The surface that this antibody Fv covered was mostly loops, with a short helical stretch and a good deal of negative charge. It belonged to a peptidase inhibitor family I36 protein from Nocardia, possibly one domain of it.

The target: MMSVRRILAALTVAAAAATTGTVLYAAPAAAQPCPEGKLCLWVDPDAGGRALTLGAGQNIAGLEQPYFQNVNSLFNNTDENVCFYTDPDFTGDSVGVAGHQFIGDTETELPIGSNISSVRWETC

The starting Fv: VH: EVQLVESGGGLVQPGGSLRLSCAASGFTLSSYRISWVRQAPGKGLEWVATIERSGKRKYYLDSVKGRFTISRDSSKNTLYLQMNSLRAEDTAVYYCAPDPRRDLDYWGQGTLVTVSS VL: DIQMTQSPSSLSASVGDRVTITCKASQNIYEVLAWYQQKPGKAPKTLIYLADQLQTGVPSRFSGSGSGTDFTLTISSLQPEDFATYFCLQFKKYPNTFGQGTKVEIK

Here is the predicted structure of the unmutated complex.
Amino acid sequence: MMSVRRILAALTVAAAAATTGTVLYAAPAAAQPCPEGKLCLWVDPDAGGRALTLGAGQNIAGLEQPYFQNVNSLFNNTDENVCFYTDPDFTGDSVGVAGHQFIGDTETELPIGSNISSVRWETC
Amino acid sequence: EVQLVESGGGLVQPGGSLRLSCAASGFTLSSYRISWVRQAPGKGLEWVATIERSGKRKYYLDSVKGRFTISRDSSKNTLYLQMNSLRAEDTAVYYCAPDPRRDLDYWGQGTLVTVSS
Amino acid sequence: DIQMTQSPSSLSASVGDRVTITCKASQNIYEVLAWYQQKPGKAPKTLIYLADQLQTGVPSRFSGSGSGTDFTLTISSLQPEDFATYFCLQFKKYPNTFGQGTKVEIK
């Protein structure tokens, strides 16, 4: 195990990292790791459920199932701004998420809720 | 065991009001988008209303906007449909069911609403 | 509003037949479509969610396909319990809308 500082605090986004080797994802009450330089999308709130990991600058014109219109938490662990759109091909309503922002529940924290269909790296 | 049970249907005169209930057991209603869907006798299915997980966003069929209100009481794990200013064309069996965005197939048995003079 | 048109409205088939039912959306709905089965006097049952995802507990002879505006439900080998009415639902846009239904009858 590497210098994982954290593990404990049930509801924080923990920097549970490994210099390598074992990745341990916590029960629903604890945050899942998201590598530096990545955008992570989850099907459940608070980094729960299935994660999709995307690189900064990787535009996605249509999220794959089960994330299509089903992103309930996310962590932009990059230095860049990212925009989320309600329709594919970067159309419909949108919301921006700045670098290093964690959204624990898109339904309560974002104006578009969990209805994310596409992702583009820009300020909107 | 997962179960949805609708209730509150009955016979009502035009212009009247009725409140439908959908009680859930075996899962938490507020973790999912839940809809009311109706079916007039001998007819197809018609979506009526949806409430999102947070309860912040609610959506309605145009012909029921202003007359019907979808709501939820999380402490009772129960969904409601308040129906006001009822019309003959609202006569149907009313079902509640989760939105099919996830692998979750629980439909109630339905409750009959009859709007007749 | 998005209109959903099912074809055919009804069909007759024998046990063992391959059955294909289509839904056409009046606008692009991507993959945001579900298929339901309903028997007389019963509540609907979800078969397919998000165009091609088989609901847990549904037999593998059912499959869904399509994207955009054209969608298909296929029953690879019809069984006696599959005689029912089938509906598609788009839930990409509110109001959500069902197709008018396809009744599958025994020949």

Numbering ran sequentially along each chain; residues marked heavy or light are the binder's, and all others the target's. The heavy chain faced D44, Q69 and the stretch from D105 to N115, while the light chain covered Q65, F68, D87 and P88. Every structure and binding outcome here came from computational prediction, with nothing measured. Each round edited the best design so far, which we'll call the reference.

## Round 1: heavy 103, light 53 and 92

We began with heavy D103E and light Q53E/K92F, which together were predicted to boost binding. In CDR-L3, light K92 had formed a salt bridge with D87. The phenylalanine instead packed against F68, Q69 and P88, its backbone hydrogen bonding to Q69, while light K93 took over the bridge. Neither new glutamate, in CDR-H3 or CDR-L2, held a steady contact. Heavy R33 gained a hydrogen bond to the Q69 backbone, and light L50 lost one to Q65. Aromatic packing was a plausible explanation, though no edit was tested alone. All three entered the reference.

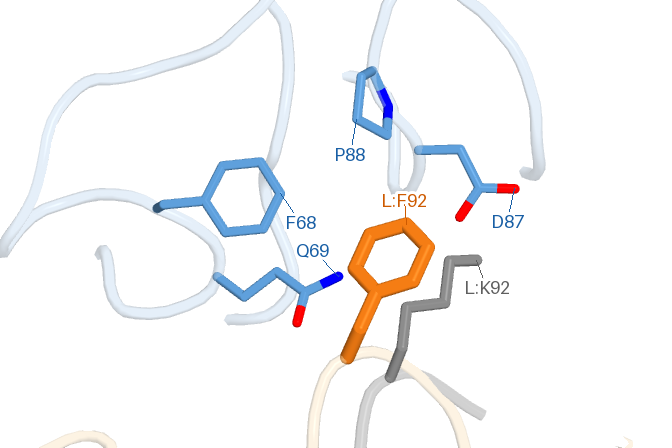
Light K92F beside target F68, Q69, D87 and P88, with the old side chain gray, the new one orange and target residues blue. In every panel, a dashed line is a polar contact in that particular model; the text follows the consensus of the predictions, so the two can differ.

## Round 2: heavy 57

Heavy R57G, in CDR-H2, brought a large predicted loss. The arginine had only grazed L110 through G113 and N115, yet the variant could not be placed confidently. Such faint contacts hardly explained this; glycine may have loosened the loop.

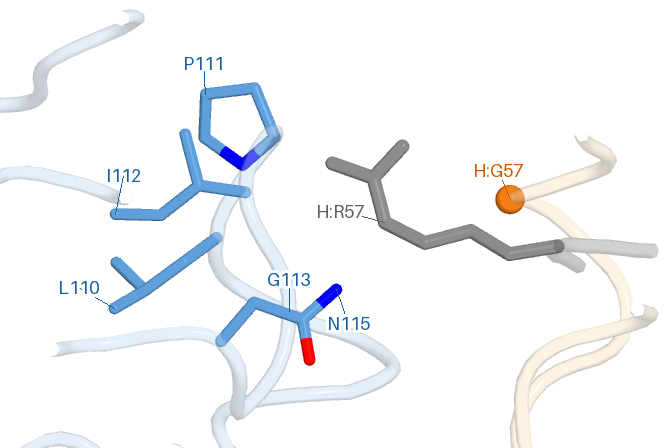
Heavy R57G near target L110, P111, I112, G113 and N115.

## Round 3: heavy 57 again

With heavy R57N, predicted affinity decreased. Asparagine brushed only P111 and G113, and neighboring heavy K56 lost its hydrogen bond to the T108 backbone. Taken with glycine, this suggested that arginine's reach or charge suited this acidic region.

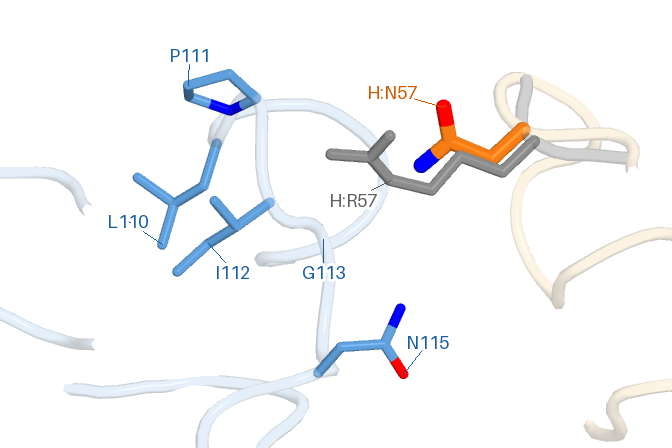
Heavy R57N alongside target L110 through G113 and N115.

## Round 4: heavy 54

Heavy S54Y was predicted to diminish binding sharply. This CDR-H2 serine had nestled against E107 and hydrogen bonded to it through the backbone. Tyrosine left no reliable pose, probably because its ring needed more room than that close approach allowed.

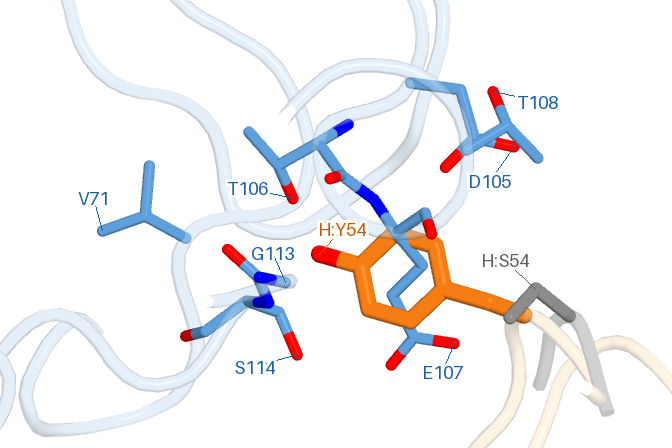
Heavy S54Y laid onto the earlier pose, near target D105, T106, E107 and T108.

## Round 5: heavy 33, 53 and 59

Next came heavy R33H/R53T/Y59I, and a steep predicted loss. Heavy R33, in CDR-H1, had hydrogen bonded to Q69, S114 and N115. In CDR-H2, heavy R53 had made a salt bridge with D105 and both packed and hydrogen bonded with N72 and E107, while heavy Y59 merely skimmed N115. The variant's placement was uncertain. Removing positive charge was a likely cause, but we could not apportion blame.

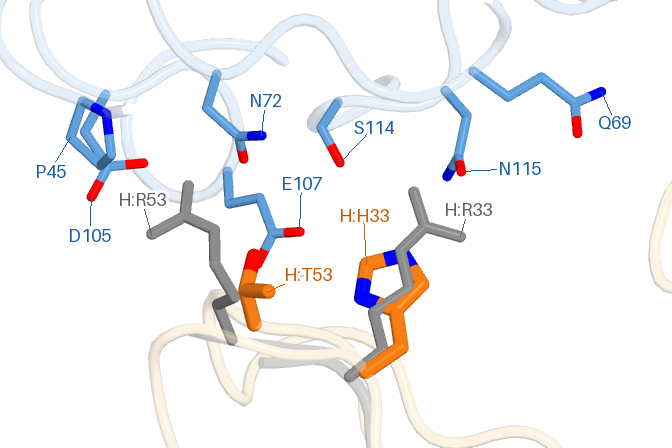
Heavy R53T and R33H laid onto the earlier pose, with target Q69, N72, D105, E107, S114 and N115.

## Round 6: heavy 101

Predicted affinity fell greatly with heavy R101L. This CDR-H3 arginine had lain against Q69, hydrogen bonding to its side chain and backbone. Leucine's side chain could pack but could not donate hydrogen bonds, which may be why no convincing complex emerged.

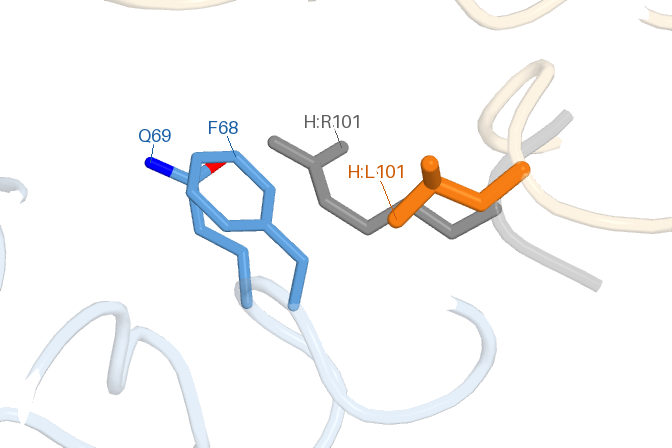
Heavy R101L next to target F68 and Q69.

## Round 7: heavy 101 again

Would a small polar residue serve? Heavy R101S was also predicted to diminish binding severely, and its pose was unresolved. Serine had a hydroxyl to offer Q69, but presumably lacked the reach. The site seemed to need length and hydrogen bond donors together.

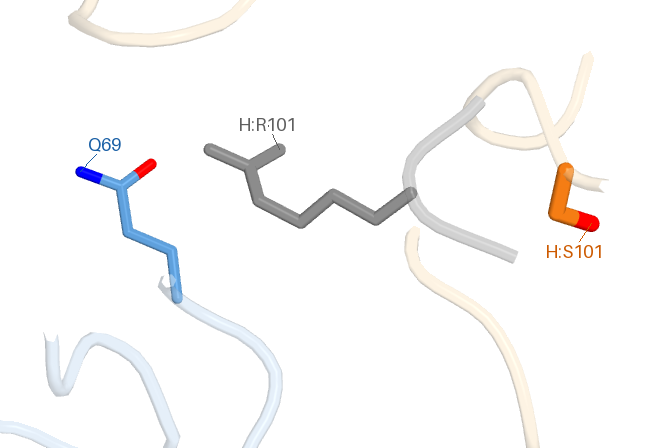
Heavy R101S laid onto the earlier pose, beside target Q69.

## Round 8: heavy 53 and 101, light 92

Heavy R53F/R101H with light F92W produced a large predicted loss. Rings replaced the arginines that had held D105 and Q69, and a bulkier ring replaced the phenylalanine against F68 and P88. With no dependable pose and the edits combined, we learned little about tryptophan itself.

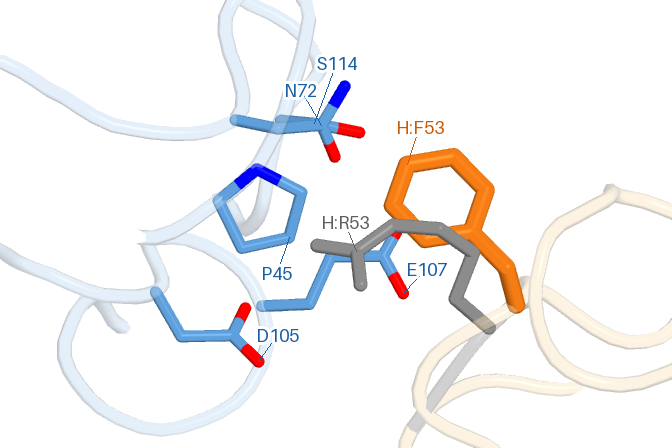
Heavy R53F laid onto the earlier pose, among target P45, N72, D105, E107 and S114.

## Round 9: light 30

Light Y30N, in CDR-L1, sharply decreased predicted affinity. Tyrosine had packed on P88 and hydrogen bonded to D89, and without it the binder's position became uncertain. Aromatic rings sit well against proline, and the shorter asparagine probably could not supply that surface.

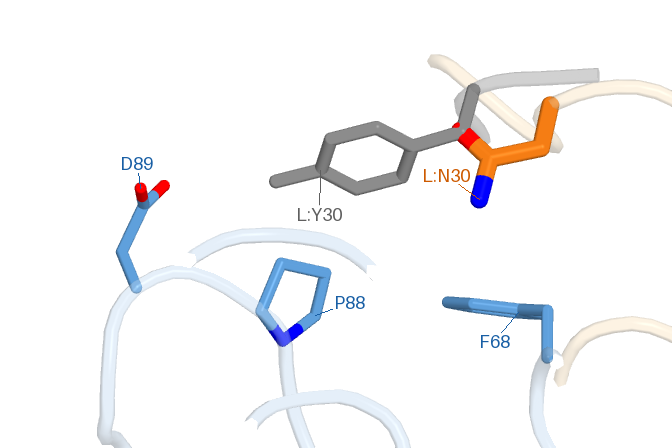
Light Y30N near target F68, P88 and D89.

## Round 10: heavy 53

On its own, heavy R53I was predicted to diminish binding greatly. Isoleucine's side chain could replace neither the salt bridge to D105 nor the hydrogen bond to N72, and no trustworthy pose remained. This strengthened the case for a long, positive side chain here.

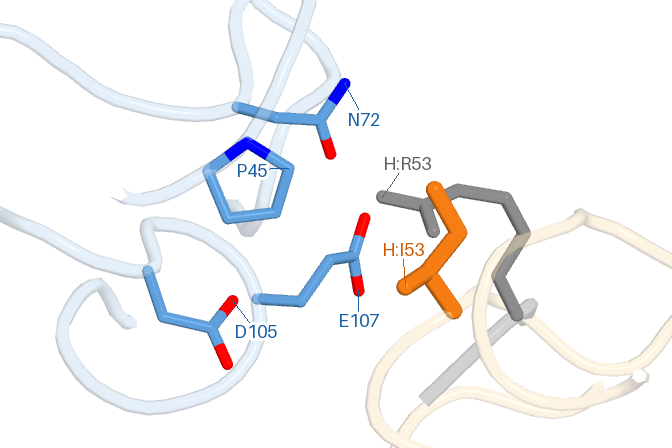
Heavy R53I with target P45, N72, D105 and E107.

## Round 11: heavy 56, light 50 and 93

Heavy K56N with light L50V/K93N gave a predicted loss. In CDR-H2, heavy K56 had packed on T108 and hydrogen bonded to its backbone; asparagine just grazed E107. Light V50, in CDR-L2, still packed on Q65, but light N93 gave up the salt bridge to D87. Either lysine might have mattered, and this round could not separate them.

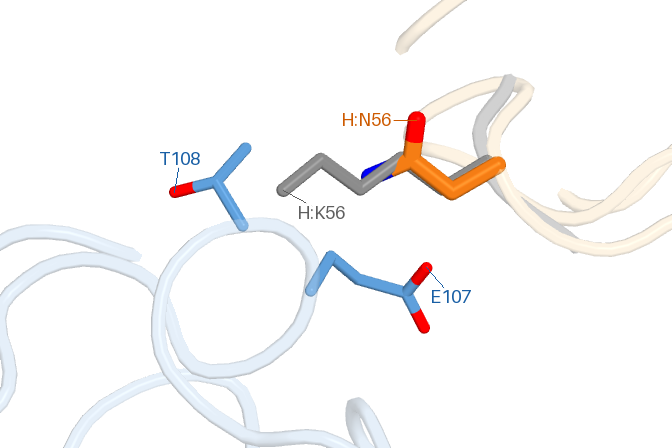
Heavy K56N beside target E107 and T108.

## Round 12: heavy 57 and 102, light 30

For heavy R57S/R102I with light Y30E, the predicted loss was large. No credible pose was found. The edits shortened heavy 57, removed the CDR-H3 salt bridge from heavy R102 to D44, and put an acid where tyrosine had met P88 and D89. Each was a plausible liability on an acidic surface, but none was isolated.

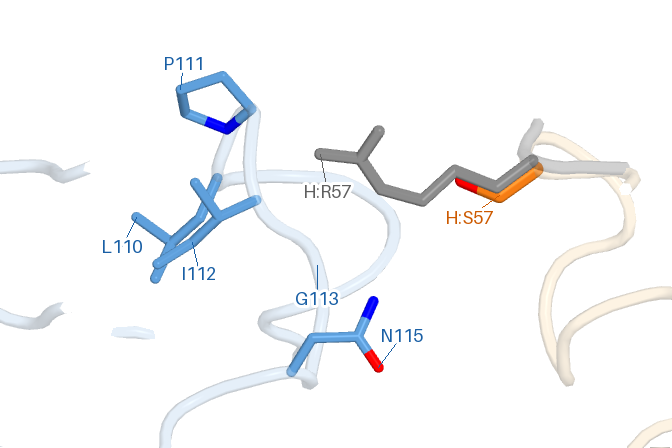
Heavy R57S laid onto the earlier pose, near target L110 through G113 and N115.

## Round 13: heavy 33

Predicted affinity decreased steeply with heavy R33E. Arginine had hydrogen bonded to S114, N115 and the Q69 backbone, whereas the glutamate variant had no well-defined pose. Reversing the charge near E107 may have introduced repulsion.

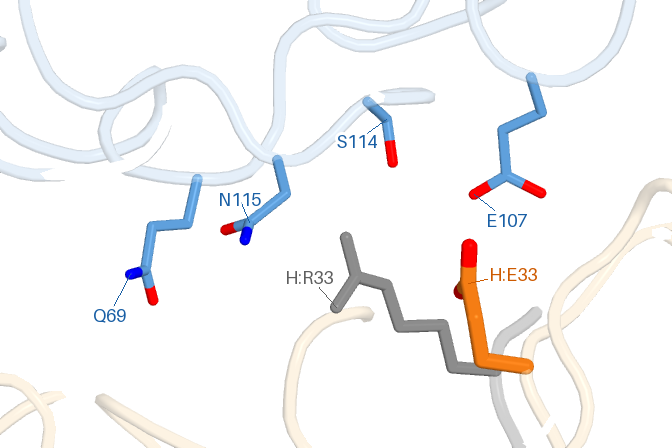
Heavy R33E among target Q69, E107, S114 and N115.

## Round 14: heavy 56

Heavy K56I was predicted to boost binding. Lysine's hydrogen bond and packing at T108 gave way to faint contact with E107 and T108, while light E31 began packing and hydrogen bonding with Q65. The local contacts did not explain the gain, but lysine was evidently dispensable here. That made light K93N more suspect in round 11, without proving it responsible. The edit joined the reference.

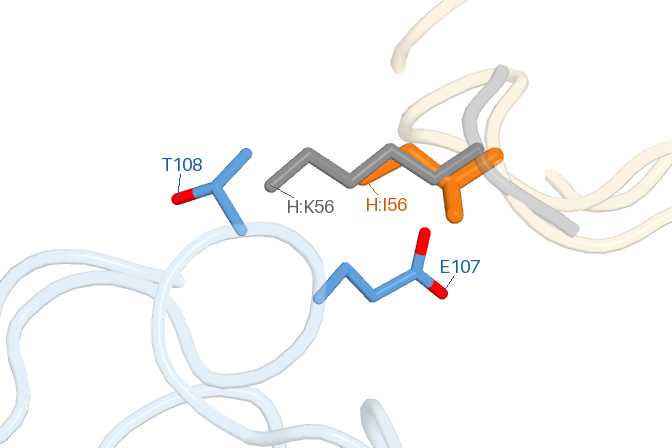
Heavy K56I next to target E107 and T108.

## Round 15: heavy 33 again

Heavy R33K yielded a predicted gain. Lysine gave up arginine's hydrogen bonds and only brushed Q69, E107 and S114, while heavy E52 traded its hydrogen bond to N115 for packing on E107. The contacts offered no clear reason, but set beside glutamate, the result suggested that positive charge mattered more than those bonds. This edit was kept.

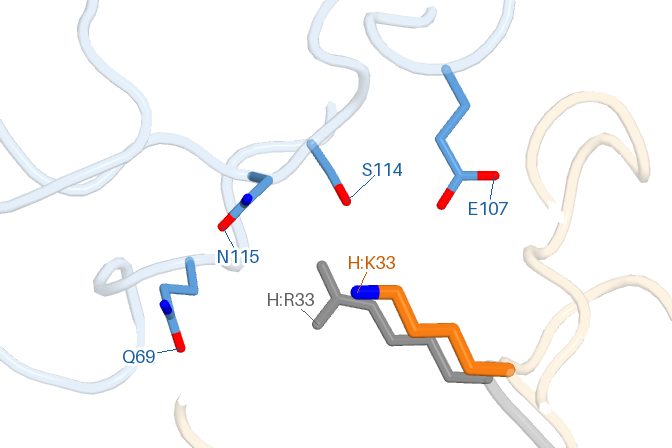
Heavy R33K among target Q69, E107, S114 and N115.

## Where we arrived

The best design overall carried heavy R33K/K56I/D103E and light Q53E/K92F. It had a confidently modelled interface and a large predicted gain over the start.

Its sequence: VH: EVQLVESGGGLVQPGGSLRLSCAASGFTLSSYKISWVRQAPGKGLEWVATIERSGIRKYYLDSVKGRFTISRDSSKNTLYLQMNSLRAEDTAVYYCAPDPRRELDYWGQGTLVTVSS VL: DIQMTQSPSSLSASVGDRVTITCKASQNIYEVLAWYQQKPGKAPKTLIYLADELQTGVPSRFSGSGSGTDFTLTISSLQPEDFATYFCLQFFKYPNTFGQGTKVEIK

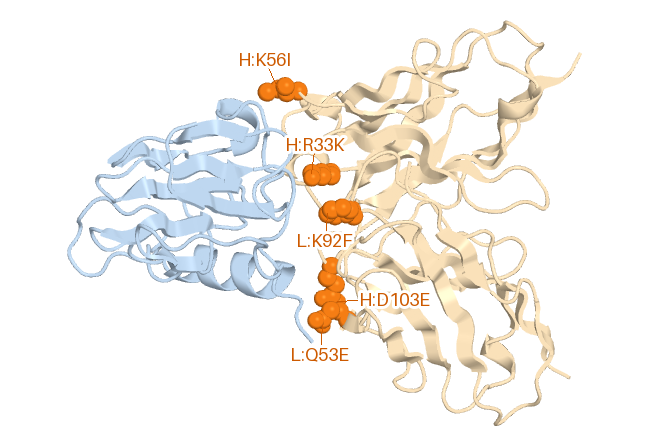
The final complex, with the target pale blue, the binder pale orange and side chains differing from the start as orange spheres.

So what did this target want? The predictions favored long, positive side chains on the heavy chain: heavy R53 against N72, D105 and E107, heavy R101 on Q69, and heavy R57, which finished hydrogen bonded to the E107 backbone. They preferred lysine at heavy 33, small serine at heavy 54, and isoleucine over lysine at heavy 56, which finally packed on T108.

On the light chain, they favored aromatic rings over F68 and P88, with direct evidence for light Y30 and shared evidence for light F92. Salt bridges from heavy R102 to D44 and light K93 to D87 completed the picture, though neither was tested alone. The changes to avoid, by these predictions, were replacing the arginines at heavy 53, 57 or 101 with shorter, neutral residues, crowding heavy 54, putting an acid at heavy 33, and removing the ring at light 30.